Student: What is the target, and where does the binder sit?

Tutor: It is a PABC domain-containing protein from Arcella intermedia, possibly just one domain of it. The site is mostly helical, a hydrophobic patch bordered by charged side chains.

Student: Here is the target sequence: MIYAGAVPFTKEALLKVPPVERRQMIGEVLYPMVQQINPELAGKITGMILEVDLELLLEVVYNKERRDQMVAEALQVLRDFLSKK

And the starting design, a 93-residue minibinder: SRIEEVRRGLEEAGRELRALQEKLASDESRRGAARLERRIDELFRALEEAEEREPRDRRAAEELEDQLLSILFGLIFLNKRFEREIAEAAAAQ

Predicted structure:
């Protein structure tokens, strides 16, 4: 079980935290995980992933296969966005 | 300009979100939509401030583009959740 201070990373507990603080707590956990996969773009990828719904964010935090898939999808979207510029 | 392109993309994202909100049923989908709506409103305000301050600031434009990209990513997944909800409702009939 992952914690931020006294707050367990569960849907129920996180929904009680104000949205700005909730985003920061999840981002601090997620960023090093994303960094291990793609160090150069970890900041952008983490920022993108943080915009998905909370249930999916928790899957990404606790499940490596879901995390790898989400990072790959974020990279594809980022590459598509950059090619259109 | 880059800021004008972000504004157009954000306007389209807002229209897409509004249309989707009329169809969403689950509490999770509606919370996700509400969160993205707040993010869109925040980005519109940031766009106005950037245009007033220094509309050709390259760093500011890049930050606004990153925020739009993040919002678009959120919309992709909100749409995926909506499609899943439709498929589940159809299978239950």
């Amino acid at each position: 079980m992952i914690y931020a201070g006294a707050v367990p990373f569960t849907k129920e507990a996180l929904l009680k935290v104000p949205p700005v603080e909730r985003r920061q707590m999840i981002g601090e956990v997620l960023y090093p995980m994303v960094q291990q996969i793609n160090p150069e773009l970890a900041g952008k990828i983490t920022g993108m992933i943080l915009e998905v719904d909370l249930e999916l964010l928790l899957e990404v935090v606790y499940n490596k296969e879901r995390r790898d898939q989400m990072v790959a999808e974020a990279l594809q979207v980022l590459r598509d966005f950059l090619s259109k510029k | 300009s880059r800021i004008e392109e972000v504004r157009r993309g954000l306007e389209e994202a807002g229209r897409e979100l509004r249309a989707l909100q009329e169809k969403l049923a689950s509490d999770e989908s509606r919370r996700g939509a509400a969160r993205l709506e707040r993010r869109i409103d925040e980005l519109f305000r940031a766009l106005e401030e950037a245009e007033e301050r220094e509309p050709r600031d390259r760093r500011a434009a890049e930050e606004l583009e990153d925020q739009l990209l993040s919002i678009l990513f959120g919309l992709i997944f909100l749409n995926k959740r909506f499609e899943r909800e439709i498929a589940e409702a159809a299978a239950a009939q």

How do they meet?

Tutor: The structures and binding effects we discuss are all computed predictions, not measurements. The binder's third helix lays Leu69, Phe73 and Phe77 across the patch, while its second helix brings Arg35 and Arg39 to target Glu51. This design is the current lead until a mutant improves on it.

Student: What does Leu69Glu do?

Tutor: It gives a predicted loss. Binder Leu69 rests against target Met48, Leu78 and Phe81. Glutamate instead pairs with target Lys44, and the binder moves. The salt bridge apparently cannot replace that hydrophobic contact.

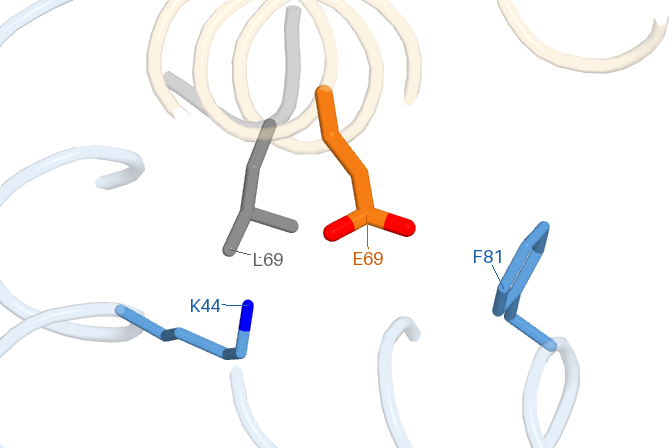
Leu69Glu near target Lys44 and Phe81, with the old binder overlaid on the new pose, the old side chain gray, the new one orange and target residues blue. Each close-up shows one of several predicted models, with close polar atoms joined by dashes; some don't hold up in repeat predictions, and the text doesn't count them.

Student: And Glu28Gln with Arg35Ala?

Tutor: Predicted binding is much weaker. On the second helix, binder residue 28 gives up its salt bridge to target Lys11, though it hydrogen-bonds to Glu55. Ala35 loses arginine's salt bridge to target Glu51 and its hydrogen bonds to the backbone of Glu51 and Val52. Either edit could be responsible.

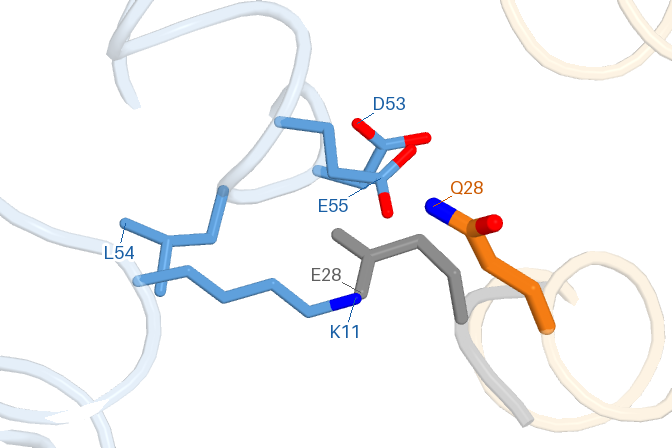
Glu28Gln with target Lys11, Asp53, Leu54 and Glu55.

Student: What about Arg39Leu with Lys80Glu?

Tutor: That brings a large predicted loss. Binder Arg39 and Lys80, on the third helix, form salt bridges with target Glu51 and Glu73 respectively. Both disappear and the binder settles differently. Glu80 may also be repelled by the acid that lysine paired with.

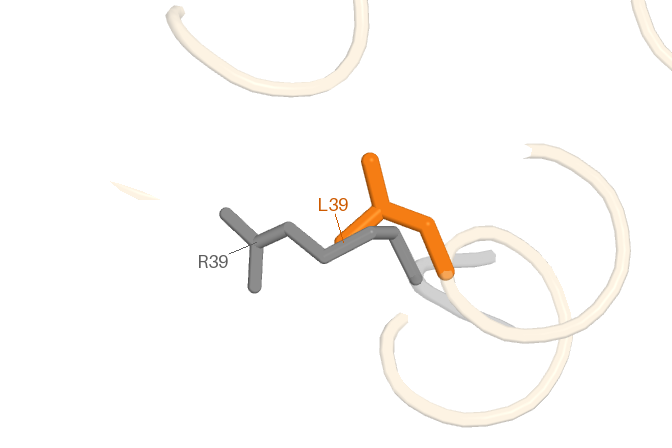
Arg39Leu, with the old binder overlaid on the new pose and no target residue near enough to draw.

Student: How does Phe73Tyr fare?

Tutor: Far weaker binding is predicted. Binder Phe73 nestles among target Met48, Ile49, Val52, Met70, Glu73, Ala74 and Val77. Tyrosine ends up by target Lys44, Met48, Leu78 and Phe81 as the binder repositions. Its hydroxyl probably suits that largely nonpolar pocket poorly.

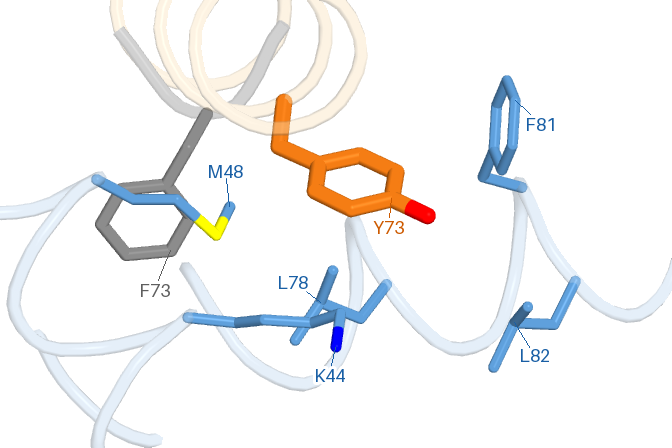
Phe73Tyr with target Lys44, Met48, Leu78, Phe81 and Leu82, the old binder overlaid on the new pose.

Student: Take Phe77Met with Ile86Ala.

Tutor: This is a predicted gain, and both edits enter the current lead. Binder Met77 keeps phenylalanine's contacts with target Val52 and Met70 but drops Leu56 and Glu73. Binder residue 86 makes no lasting contact either way. These contacts don't explain the gain, and neither edit can claim it alone.

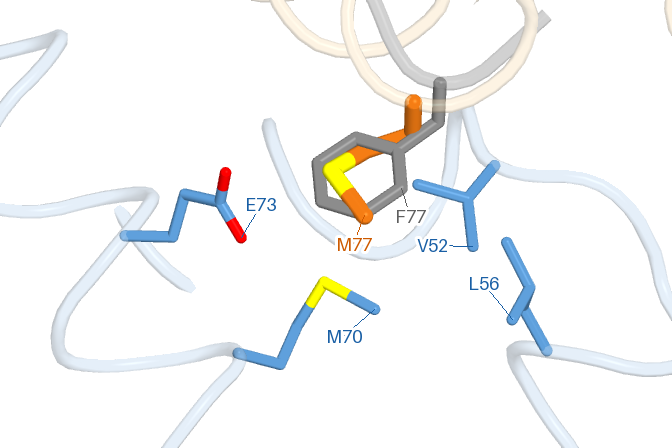
Phe77Met with target Val52, Leu56, Met70 and Glu73.

Student: What happens with Arg2Ala?

Tutor: Predicted binding is essentially unchanged, so the current lead keeps arginine. Alanine removes a positive charge on the binder's first helix near target Lys85, but that possible repulsion seems unimportant.

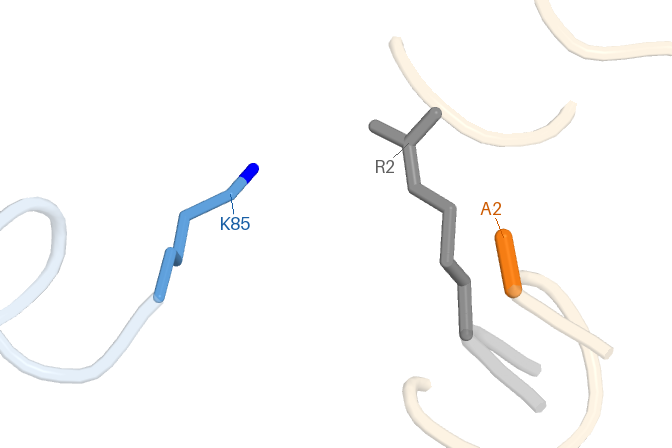
Arg2Ala with target Lys85.

Student: And Arg35Asp?

Tutor: The prediction is weaker binding. Binder Arg35 holds target Glu51 through a salt bridge and a backbone hydrogen bond, whereas aspartate makes no lasting contact. A short acid is probably a poor partner for another acid.

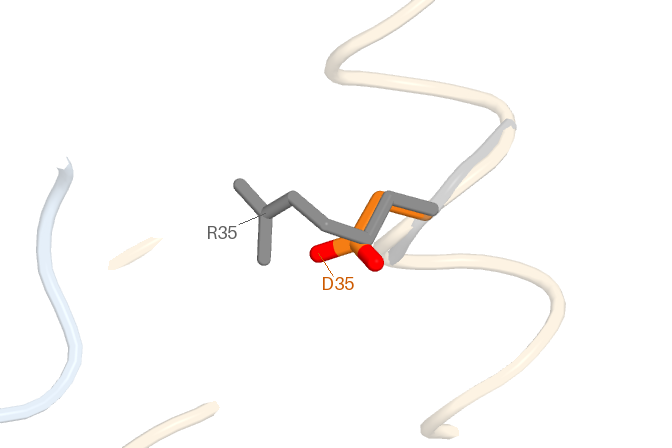
Arg35Asp, with the old binder overlaid on the new pose and no target residue within drawing range.

Student: What comes of Lys80Leu?

Tutor: A large predicted loss. Leucine still touches target Glu73 but cannot form lysine's salt bridge, which suggests that the charge matters here. Binder Glu28 also loses contacts with target Asp53 and Glu55.

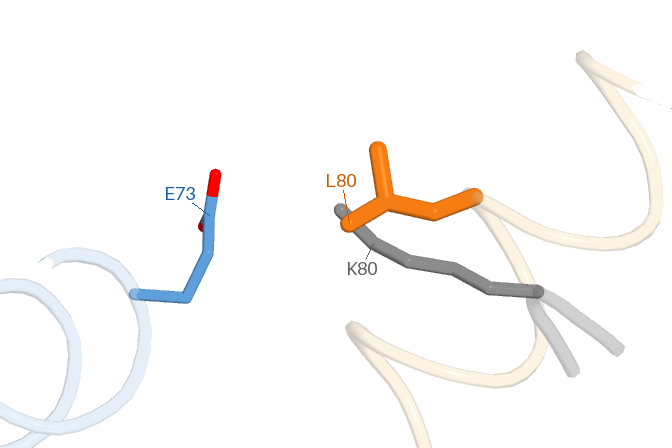
Lys80Leu with target Glu73.

Student: How about Leu36Lys with Arg39Leu?

Tutor: Predicted binding weakens sharply. Binder Leu36 only grazes target Glu51, and lysine adds a hydrogen bond to that residue's backbone. Meanwhile Leu39 forfeits the salt bridge to Glu51. The new bond doesn't rescue the pair, and we can't divide the blame.

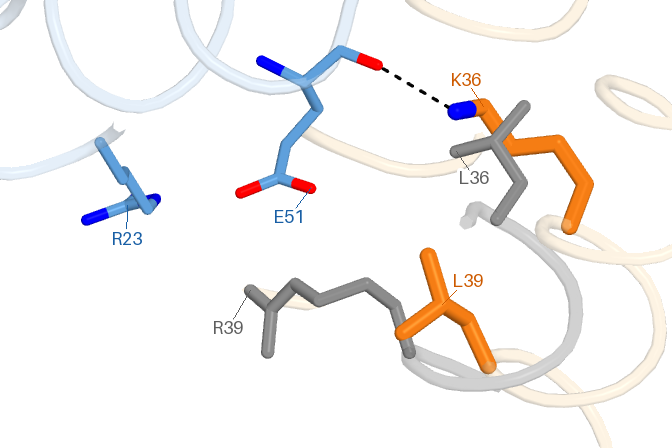
Arg39Leu and Leu36Lys with target Arg23 and Glu51.

Student: What does Phe73Ala give?

Tutor: Again the predicted loss is large. Alanine reaches only target Met48 and Glu51, and the binder shifts. A methyl group presumably leaves most of the ring's pocket unfilled.

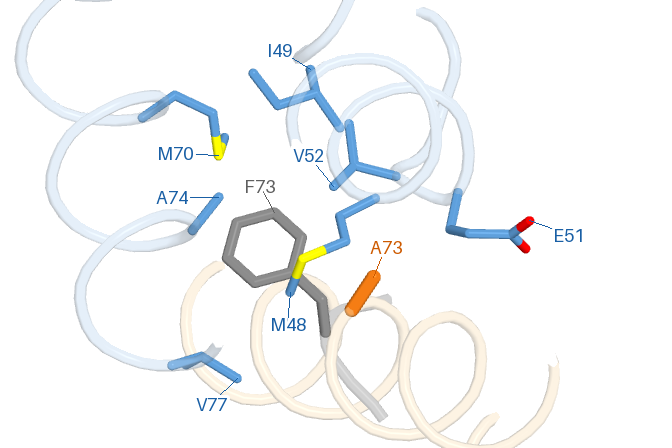
Phe73Ala with target Met48, Ile49, Glu51, Val52, Met70, Ala74 and Val77.

Student: And Glu28Asn with Glu65Val?

Tutor: Together they weaken predicted binding. In the current lead, binder Glu28 hydrogen-bonds to the backbone of target Leu54 and Glu55, while the shorter asparagine merely brushes Glu55. On the third helix, Val65 trades a salt bridge with target Lys85 for contact with Phe81. Either trade could be costly.

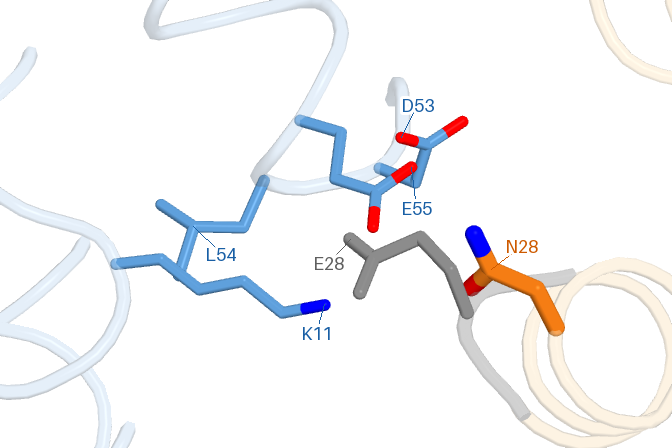
Glu28Asn with target Lys11, Asp53, Leu54 and Glu55.

Student: What about Phe73Val?

Tutor: Binding is predicted to be much weaker. Valine retains target Ala74 and Val77 but loses the rest of the pocket, including Met48, Ile49 and Met70. With tyrosine and alanine, this suggests the position needs both bulk and a nonpolar tip.

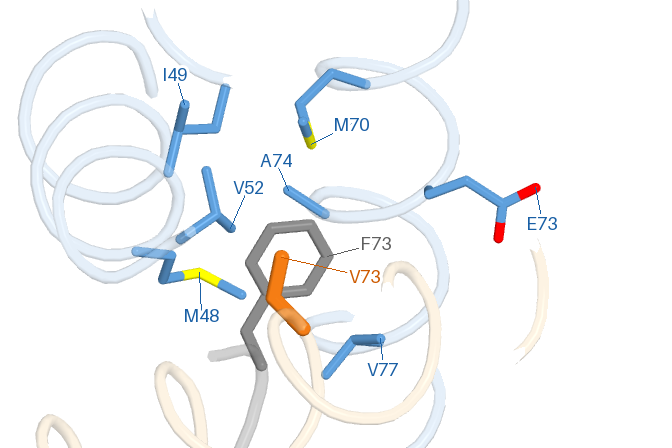
Phe73Val with target Met48, Ile49, Val52, Met70, Glu73, Ala74 and Val77.

Student: How do Glu28Val and Ser70Trp do together?

Tutor: They produce a predicted loss. Binder Val28 loses glutamate's backbone hydrogen bonds. On the third helix, Trp70 presses against target Gly47, Met48 and Glu51, which serine only skims. The added contact may be outweighed by the lost bonds, or tryptophan may itself fit badly.

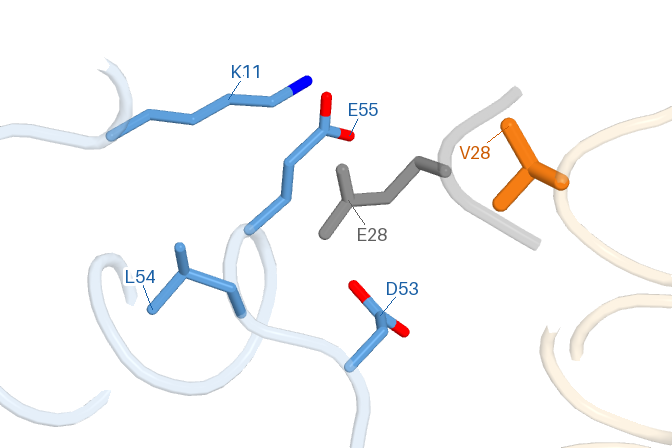
Glu28Val with target Lys11, Asp53, Leu54 and Glu55.

Student: And Ser70Asn?

Tutor: Predicted binding is stronger, and this mutant becomes the current lead. Asparagine also lies against target Gly47, Met48 and Glu51, and adds a hydrogen bond to the Met48 backbone. It plausibly closes the gap serine leaves while satisfying a polar group.

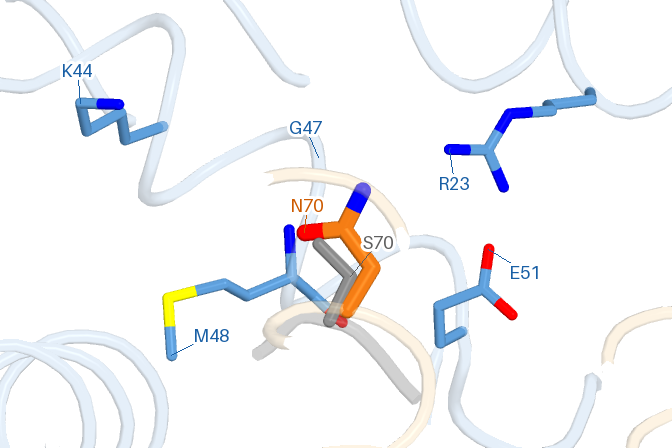
Ser70Asn with target Arg23, Lys44, Gly47, Met48 and Glu51.

Student: What does Ser29Ala do?

Tutor: It makes no real difference to predicted binding and isn't kept. Neither side chain at this spot on the binder's second helix engages the target.

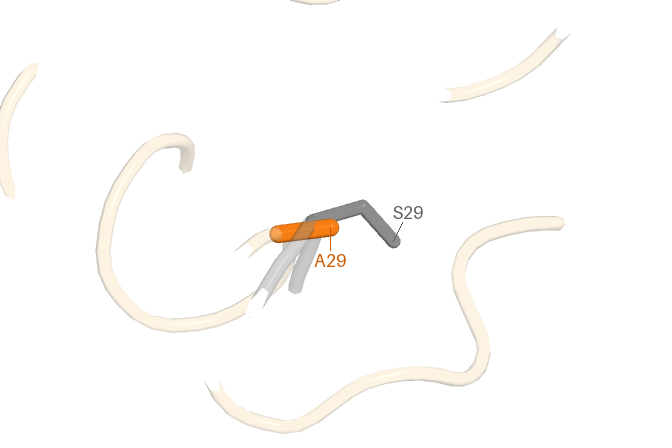
Ser29Ala, with no target residue close enough to show.

Student: Take Leu36Ala with Arg39Leu.

Tutor: The result is a large predicted loss. Both binder positions lose touch with target Glu51, and binder Arg35 loses its hydrogen bond to that residue's backbone. Every mutant containing Arg39Leu fares badly, which implicates the salt bridge, but each carries another edit too.

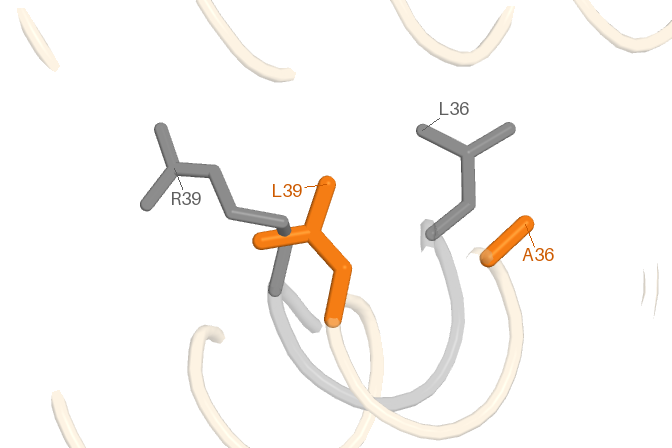
Arg39Leu and Leu36Ala, with the old binder overlaid on the new pose and no target residue near enough to draw.

Student: What about Arg35His?

Tutor: It yields a predicted gain and joins the current lead. Histidine gives up the salt bridge but stays against target Glu51 and hydrogen-bonds to it. Binder Glu28 also picks up contact with target Asp53 and a hydrogen bond to the Leu54 backbone. Given the aspartate result, a well-fitting donor may matter more here than a full positive charge.

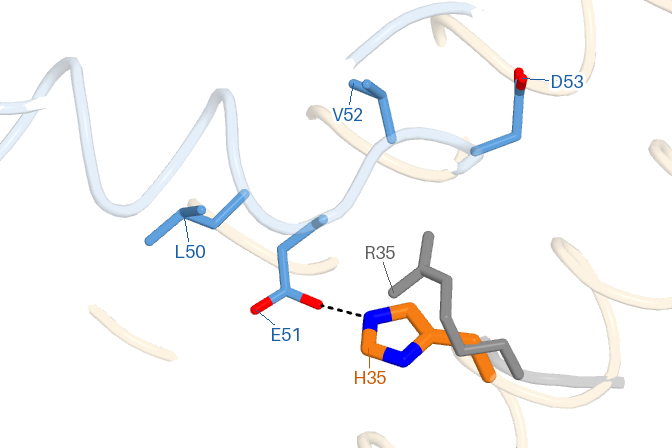
Arg35His with target Leu50, Glu51, Val52 and Asp53.

Student: And Leu36Lys alone?

Tutor: Predicted binding is far weaker. Where leucine hardly meets target Glu51, lysine gains a salt bridge and a backbone hydrogen bond. However, binder Glu28 loses its bonds to the backbone of target Leu54 and Glu55. Leucine may help position the second helix, though its own target contacts don't explain the result.

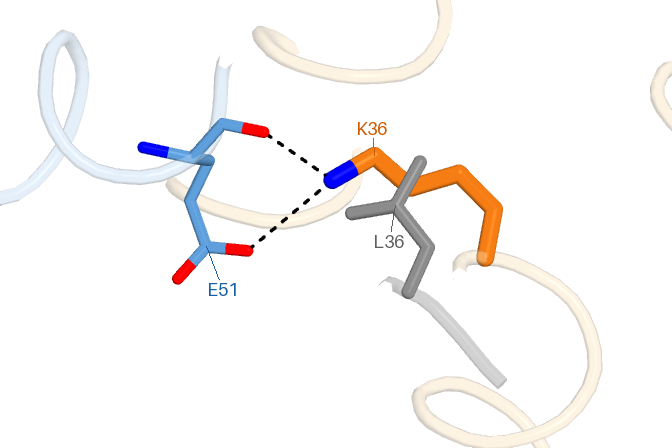
Leu36Lys with target Glu51.

Student: What happens with Met77Phe?

Tutor: Predicted binding stays about level, so methionine remains. Both side chains now touch target Val52, Met70 and Glu73, and phenylalanine adds Leu56. Either seems acceptable, which cautions against crediting methionine alone for the earlier paired gain.

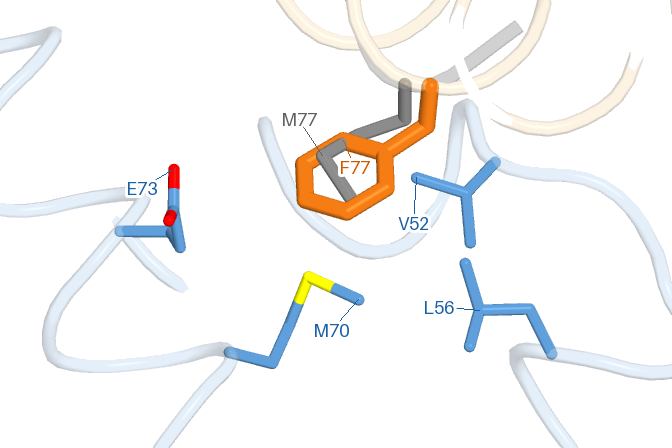
Met77Phe with target Val52, Leu56, Met70 and Glu73.

Student: Which design is best overall?

Tutor: The one carrying Arg35His, Ser70Asn, Phe77Met and Ile86Ala. It shows a large predicted gain over the start, with a confidently modelled interface. Its sequence is: SRIEEVRRGLEEAGRELRALQEKLASDESRRGAAHLERRIDELFRALEEAEEREPRDRRAAEELEDQLLNILFGLIMLNKRFEREAAEAAAAQ

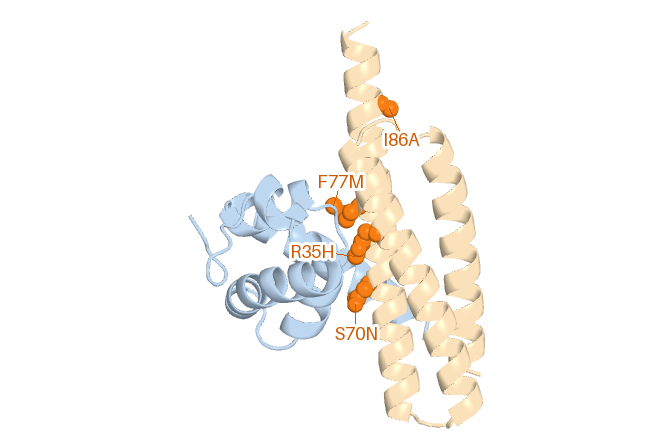
The whole final complex, with the target pale blue, the binder pale orange and side chains that differ from the start as orange spheres.

Student: So what does this target want from a binder?

Tutor: The predictions favor a hydrophobic center: binder Phe73 in the pocket around target Met48, Ile49 and Met70, flanked by Leu69 and either methionine or phenylalanine at 77. Around it they favor binder Asn70 bonding to the target's Met48 backbone, His35 bonding to target Glu51, and Lys80 pairing with target Glu73. Binder Arg39 and Glu28 look worth keeping for their polar contacts, though neither is edited alone.

They disfavor shrinking binder Phe73 or giving it a hydroxyl, putting an acid at 35 or 69, removing the positive charge at 80, and placing lysine at 36. A new salt bridge is no guarantee of a predicted gain when existing contacts are lost along with it.